The target was the bacterial general secretion pathway protein GspF: MSLRRARSVDEYVEWVRQAVFEVDDLRDCLEYESEDLATFPAFLDPLEAGIKAIYTAMKDGSYAFGREDLPFMDLAGKYAEEIPFHTLLKQINETHRRGIDVGGDDA

The starting antibody Fv, numbered sequentially along each chain: VH: EVQLVESGGGLVQPGGSLRLSCAASGFTFQIGVIHWVRQAPGKGLEWVAYIFVYRSSTSYADSVKGRFTISADTSKNTAYLQMNSLRAEDTAVYYCARFRYRRDRGTLTTYWGQGTLVTVSS VL: DIQMTQSPSSLSASVGDRVTITCRASQSVNNRLAWYQQKPGKAPKLLIYSATSLQSGVPSRFSGSRSGTDFTLTISSLQPEDFATYYCQQLLRRPYTFGQGTKVEIK

Folding the sequences together gives this model.
């Protein structure tokens, strides 16, 4: 029932990289399918920007865990049925808010 | 890795029907663009149809419009080509393919199945 | 529909030869042109995309060029593994039509 958290920093970074891949894939498919000016979902631009901002912060070392939801989580919740990778976003957010899952009982 | 596996080919009489399947893996199917391309024995490639799964948006070559229907089942990660009112000229190997255009890099990648043979003969 | 006229329909060449295959679109397709190699019993393999761009893993002896609606695939020094059939395809506007193919045979 509870969302899975990343078990290492490497896994967490990989989940964020995967989220970047997923949002890029969605945009690319929307652009490829459209022969005219595409009508993009309203969530796409802000979701892409939000996911990429987190990844950029991880790569340049400025990312910090926090207690609040990541900025894109309101969008992810509102448009959940239109975002096939929304569970990945929720798991990233859970890791953001609660930190890395260091194996639970073994600490 | 992206993989596509066609199935459902076989021998059928003119006027008959077949449904081809394209089982997909290695990408988020719900946003996939899946094409069907066919090749008659000893002939060239012919684009047949496509579906953009995310919008359920479809397009067909004139040679198959009204007879073929492409669809997708996201619970099975599978696209289908329903072929009705089959004619001898529909005899071909049918490939499913995923085309992925990466706008930020200006690159195209294509992934193809191995094909499934449909023979329409009395 | 945009028609793709490919020439020649076949050619014979020796290992080491320079081979040129042309494809003409019936109207502009911009740079939305791909070249494929196909060997008997196999699915097509992408060689060139966007008219001139070499796909990853494809040998540098393959190149593509464009002049208006005329497109050319060049193999600078034919190798034994290059005996195959080659197709162009426009990817600007549905239906995404192919050329009729060029069979390259050993002399």
């Amino acid at each position: 029932m509870s969302l899975r958290r990343a078990r290492s920093v490497d896994e967490y970074v990989e989940w964020v990289r995967q989220a970047v891949f997923e949002v890029d894939d969605l945009r690319d498919c929307l652009e490829y399918e459209s022969e005219d000016l595409a009508t993009f979902p309203a969530f796409l631009d802000p979701l892409e920007a939000g996911i990429k901002a987190i990844y950029t912060a991880m790569k340049d070392g400025s990312y910090a865990f926090g207690r609040e939801d990541l900025p894109f989580m309101d969008l992810a919740g509102k448009y959940a049925e239109e975002i096939p990778f929304h569970t990945l976003l929720k798991q990233i957010n859970e890791t953001h808010r609660r930190g890395i899952d260091v194996g639970g009982d073994d600490a | 890795e992206v993989q596509l596996v066609e199935s459902g080919g076989g021998l059928v009489q003119p006027g008959g029907s077949l449904r081809l399947s394209c089982a997909a893996s290695g990408f988020t199917f719900q946003i996939g663009v899946i094409h069907w391309v066919r090749q008659a024995p000893g002939k060239g490639l012919e684009w047949v149809a496509y579906i953009f799964v995310y919008r359920s948006s479809t397009s067909y070559a004139d040679s198959v419009k009204g007879r073929f229907t492409i669809s997708a089942d996201t619970s099975k990660n599978t696209a289908y080509l329903q072929m009705n009112s089959l004619r001898a000229e529909d005899t071909a190997v049918y490939y499913c393919a995923r085309f992925r255009y990466r706008r930020d890099r200006g690159t195209l990648t294509t992934y193809w199945g191995q094909g499934t043979l449909v023979t329409v003969s009395s | 529909d945009i028609q793709m006229t490919q020439s020649p329909s076949s050619l014979s060449a020796s290992v080491g030869d320079r081979v040129t295959i042309t494809c003409r679109a019936s109207q502009s397709v911009n740079n939305r042109l791909a070249w494929y190699q196909q060997k008997p019993g196999k699915a097509p393999k992408l060689l060139i995309y966007s008219a001139t761009s070499l796909q990853s893993g494809v040998p540098s002896r393959f190149s593509g060029s464009r002049s208006g609606t005329d497109f050319t695939l060049t193999i600078s020094s034919l190798q034994p593994e290059d005996f195959a059939t080659y197709y162009c395809q426009q990817l600007l506007r549905r239906p995404y039509t192919f050329g009729q193919g060029t069979k390259v045979e050993i002399k």

Every structure here was predicted, and every outcome was computed from those models rather than measured.

The first candidate carried light R32→K, at a CDR-L1 arginine that grazed target Y32. It ranked lower than the starting design, which remained the baseline. Lysine kept the charge but held no steady contact, suggesting that arginine's longer reach or flat guanidinium group better suited the aromatic ring.

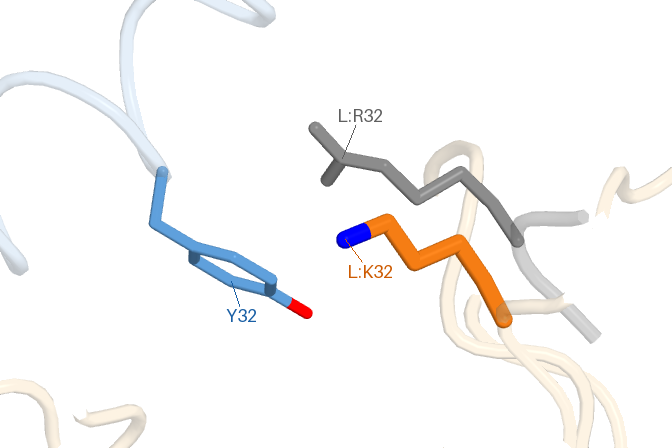
Light R32→K beside target Y32, with the old side chain gray, the new one orange and the target blue. Each close-up shows one of several predicted models, with close polar atoms joined by dashes; some don't hold up in repeat predictions, and the text doesn't count them.

In CDR-H3, heavy R100→A removed a side chain that lay against target D25 and formed salt bridges with both D25 and D28. This candidate ranked lower. It could not be placed reliably on the target, plausibly because alanine offered nothing to the two acidic helix residues.

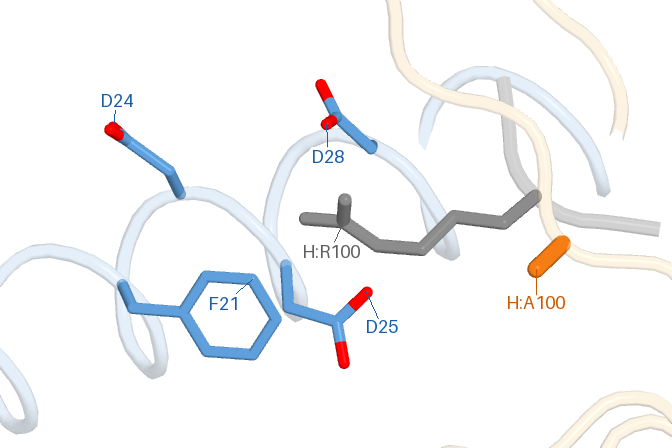
Heavy R100→A with target F21, D24, D25 and D28.

Next came heavy Y54→F/heavy R55→G/light R94→Y. In CDR-H2, heavy Y54 had touched target L26, L30 and P41 and hydrogen-bonded to the E82 backbone, while heavy R55 had met target L30 and the T39 backbone. Light R94, in CDR-L3, had formed salt bridges with target E33 and E35. The combination ranked far lower and gave no dependable binding geometry. Several polar groups vanished together, so no single edit could be blamed.

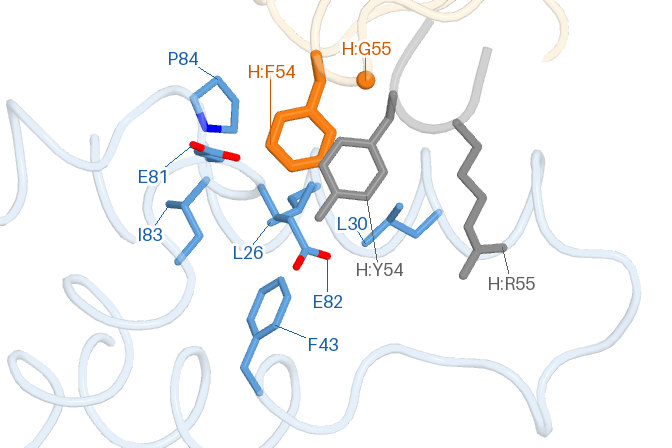
Heavy Y54→F/heavy R55→G near target L26, L30, E82 and P84.

Heavy F99→Y/light R94→N/light Y96→R changed both CDR3 loops. Heavy F99 had rested on target Y32, light R94 had paired with target E33 and E35, and light Y96 had skimmed target E35. Ranking far higher, this candidate became the baseline. Light R96 hydrogen-bonded to the target E33 backbone, light N94 lay against target E35 with a hydrogen bond, and heavy Y99 only brushed target E33. Heavy F52 also gained contact with target S34. Relocating the arginine may have suited this acidic stretch, though no edit could be credited alone.

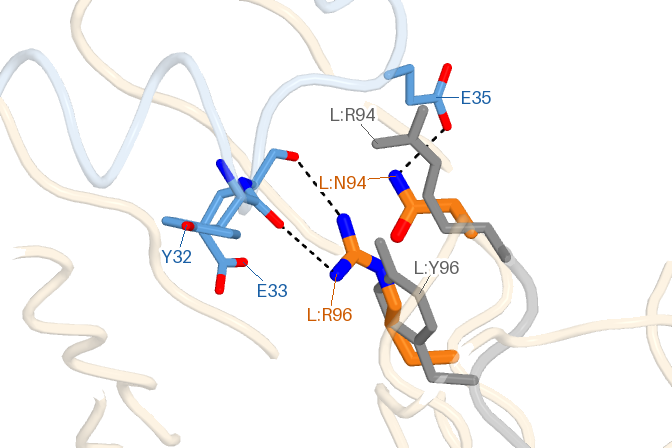
Light R94→N/light Y96→R with target Y32, E33 and E35.

Heavy R55→D/light R32→K/light R96→H altered residues that respectively bonded to the target T39 backbone, leaned on target Y32 and bonded to the target E33 backbone. The result ranked far lower, and its placement was uncertain. Shedding positive charge and adding an aspartate probably worked against so acidic a surface.

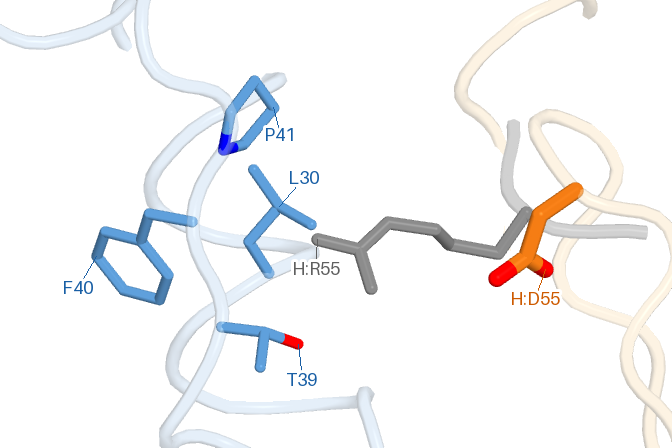
Heavy R55→D, overlaid on the baseline's pose, with target L30, T39, F40 and P41.

Another candidate combined heavy I31→F/heavy R103→E/light N94→Y. Heavy I31, in CDR-H1, had nestled among target D25, L26, C29, P84 and F85. Heavy R103, in CDR-H3, had formed salt bridges with target D24, D28 and E31, and light N94 had bonded to target E35. This set ranked far lower, with no trustworthy model of the complex. Crowding by the new rings or repulsion of the glutamate could each have contributed.

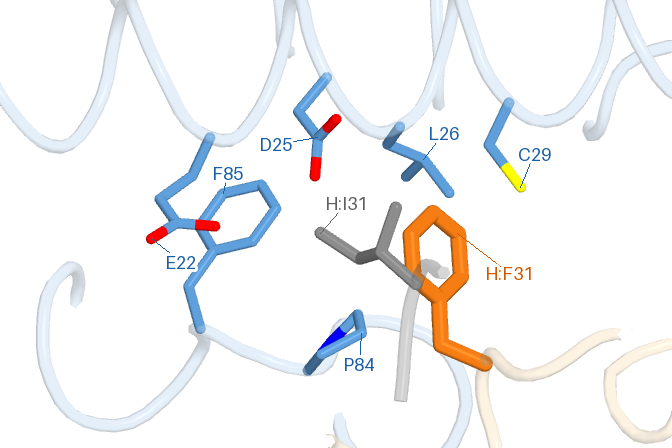
Heavy I31→F among target D25, L26, C29, P84 and F85.

Light R32→Y replaced the arginine lying against target Y32. The candidate ranked far lower. The tyrosine found no lasting partner, light N94 lost its hold on target E35, and heavy F52 parted from target S34. Like the lysine result, this suggested a preference for arginine that neither charge nor a flat ring alone satisfied.

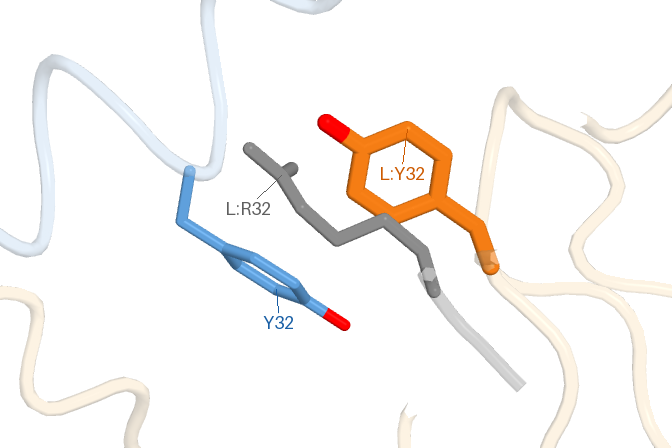
Light R32→Y beside target Y32.

With light N94→L, a hydrophobic side chain of similar size replaced the amide that touched and hydrogen-bonded to target E35. It ranked lower than the baseline. Leucine bonded to that glutamate only through its own backbone, and heavy F52 lost target S34. A polar side chain seemed the better neighbor for the carboxylate.

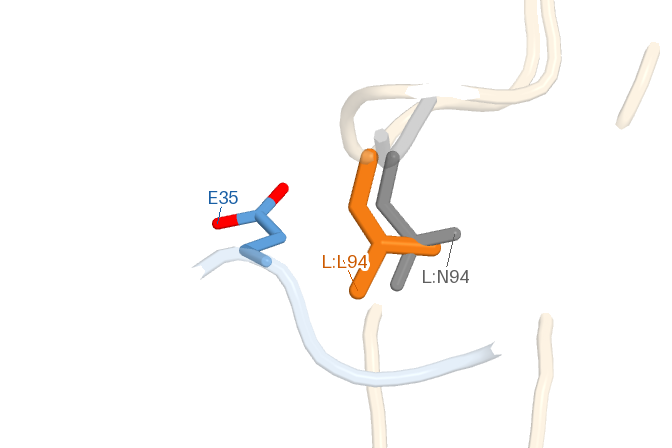
Light N94→L beside target E35.

Heavy Q30→N/heavy R103→P/heavy G106→K followed. Heavy Q30 had touched target P84, heavy R103 had supplemented its salt bridges with a bond from its backbone to target D28, and heavy G106 had lacked a regular partner. Together they ranked far lower, leaving no reliable pose. Proline cannot donate a backbone hydrogen bond, and losing glycine can strain a loop, but either explanation remained conjecture.

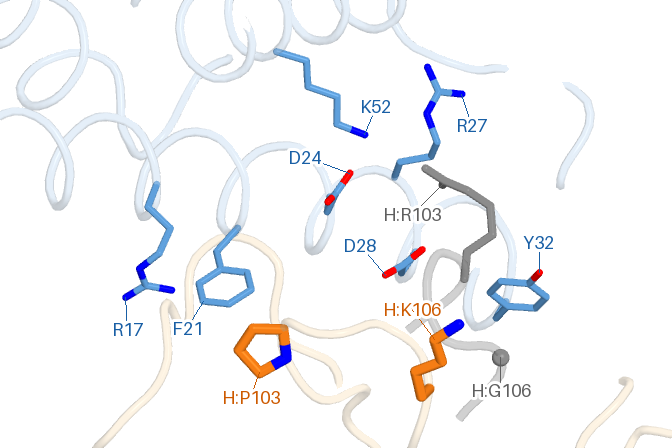
Heavy R103→P/heavy G106→K, overlaid on the baseline's pose, near target F21, D24, R27, D28 and Y32.

Heavy R103→I changed only that arginine, which paired with target D24, D28 and E31 but also sat near the positive target residues R27 and K52. The candidate ranked higher and was carried forward. Isoleucine kept the backbone bond to target D28 and fitted against D28, E31 and Y32, while heavy R55 gained a salt bridge with target D36. Close packing without like-charge repulsion apparently outweighed the lost salt bridges. Glutamate and proline had also removed the positive charge, but with different chemistry and alongside other edits.

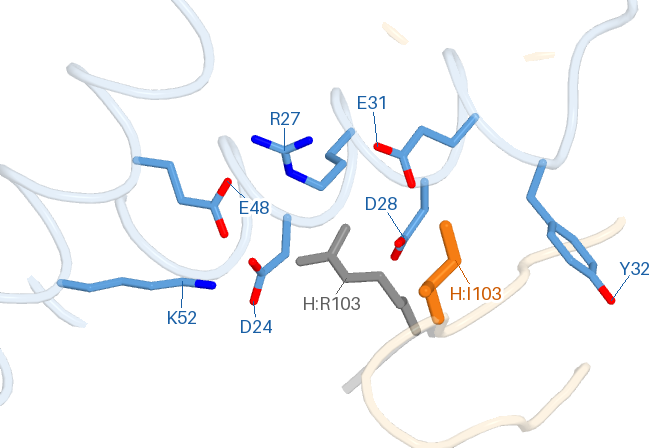
Heavy R103→I with target D24, R27, D28, E31, Y32 and K52.

Heavy Y54→F, now alone, deleted the hydroxyl from a residue that touched target L26, E82 and P84 and bonded to the E82 backbone. This small change ranked far lower. The ring still met target L26, L30, P41 and P84, but the hydrogen bond was gone and contacts around target E33 to E35 rearranged. The hydroxyl probably helped fix the loop's position.

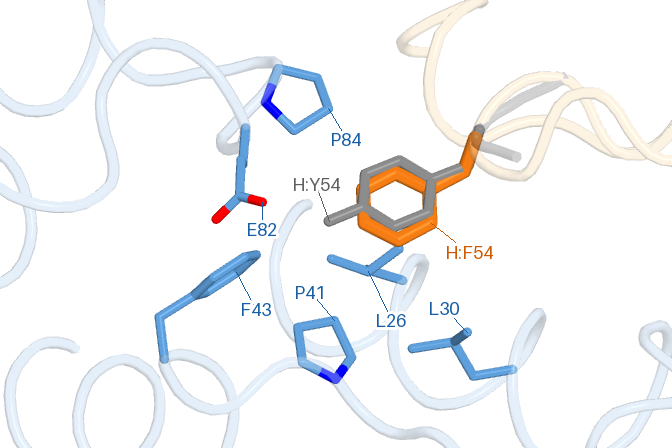
Heavy Y54→F among target L26, L30, P41, E82 and P84.

Heavy R100→H exchanged an arginine that by then formed salt bridges with target D25, D28 and E33. Against the baseline it ranked far lower. Histidine managed only a hydrogen bond to target D25. Being shorter and mostly neutral, it seemed, like alanine, unable to span the acidic cluster.

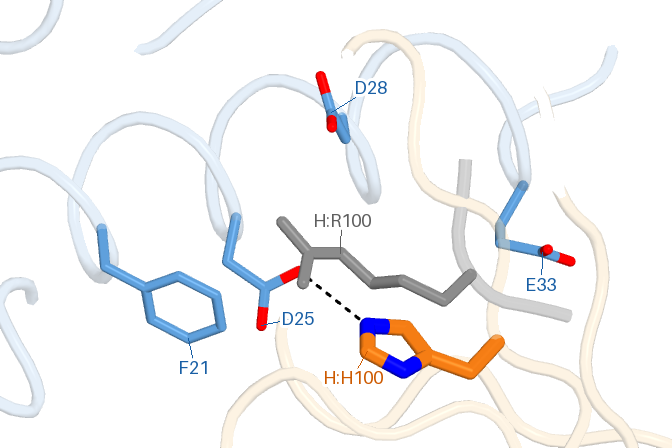
Heavy R100→H with target F21, D25, D28 and E33.

Nearby in CDR-H3, heavy R98→K replaced an arginine paired with target D25 and E33. Although the charge was conserved, the candidate ranked far lower. Lysine made only glancing contact with target D25 and C29, and heavy R100 lost its bridge to target D28. The network likely depended on arginine's reach and hydrogen-bond geometry.

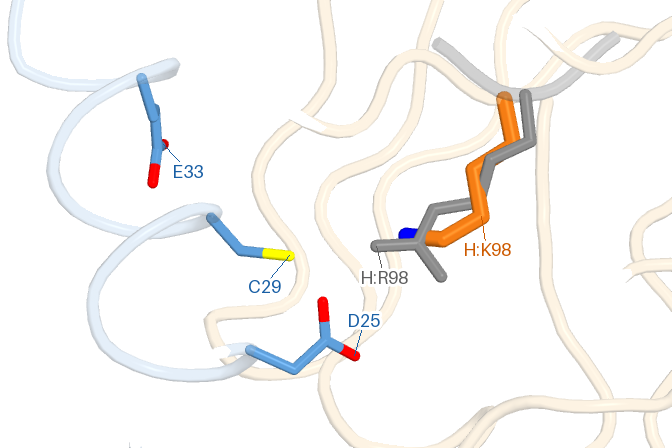
Heavy R98→K with target D25, C29 and E33.

Heavy V33→A trimmed a CDR-H1 residue that contacted target C29, E33 and S34. It ranked higher, giving a new baseline. Alanine touched only target E33, but heavy H35 and heavy Y50 gained hydrogen bonds to that residue, while some contacts with target S34 to D36 disappeared. The smaller side chain may have let the glutamate settle more closely.

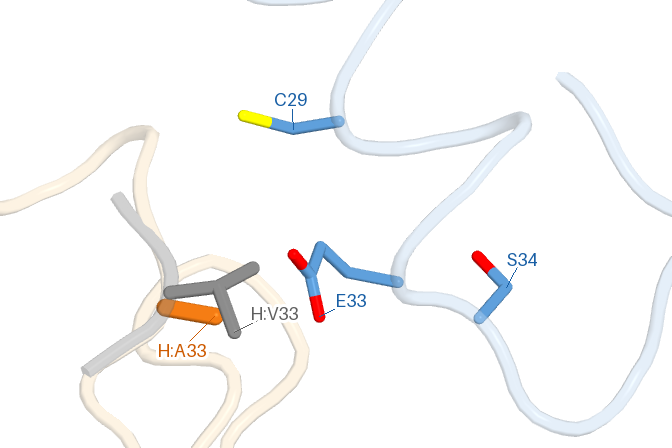
Heavy V33→A with target C29, E33 and S34.

Heavy I31→W enlarged the side chain seated among target D25, L26, C29, P84 and F85. That candidate ranked far lower. Tryptophan kept those neighbors, reached target E22 and hydrogen-bonded to target D25, while target Y32 traded heavy I103 for other partners. The contacts did not explain the drop, though the bulk may have strained the fit.

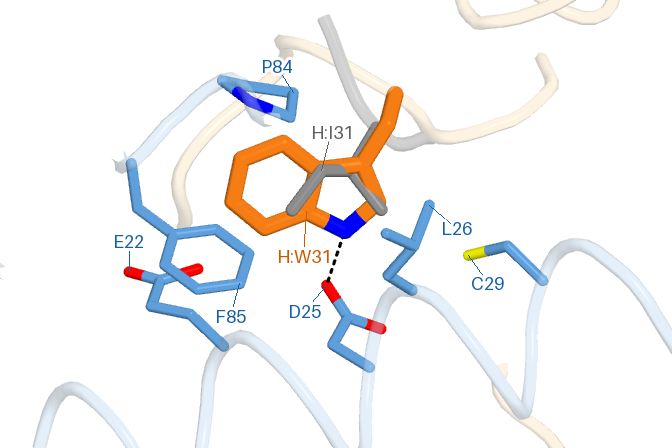
Heavy I31→W among target E22, D25, L26, C29, P84 and F85.

The best design combined heavy V33→A/heavy F99→Y/heavy R103→I/light R94→N/light Y96→R. It ranked far higher than the start and had a confidently predicted interface.

Its sequence was: VH: EVQLVESGGGLVQPGGSLRLSCAASGFTFQIGAIHWVRQAPGKGLEWVAYIFVYRSSTSYADSVKGRFTISADTSKNTAYLQMNSLRAEDTAVYYCARYRYRIDRGTLTTYWGQGTLVTVSS VL: DIQMTQSPSSLSASVGDRVTITCRASQSVNNRLAWYQQKPGKAPKLLIYSATSLQSGVPSRFSGSRSGTDFTLTISSLQPEDFATYYCQQLLRNPRTFGQGTKVEIK

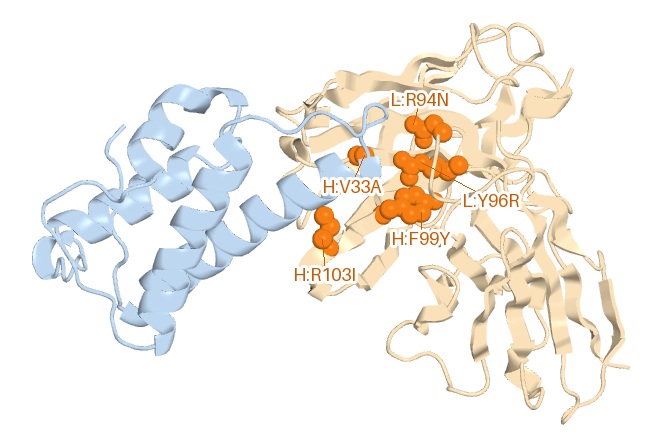
The final complex, with the target pale blue, the binder pale orange and side chains that differ from the start as orange spheres.

Overall, the predictions favored arginines at heavy 98 and 100 against the target's acidic helix around D25 and D28, and tyrosine at heavy 54 to cover target L26, L30 and P84 while bonding to the E82 backbone. They preferred isoleucine at heavy 31 and 103, and a small residue at heavy 33 beside target E33. Along target Y32 to E35, they favored arginine at light 32 and a polar asparagine at light 94, accompanied by light R96, whose contribution was never isolated. They disfavored lysine at heavy 98 or light 32, bulky aromatics at heavy 31 and loss of the heavy Y54 hydroxyl. New acidic residues also looked unfavorable, although they appeared only in combinations.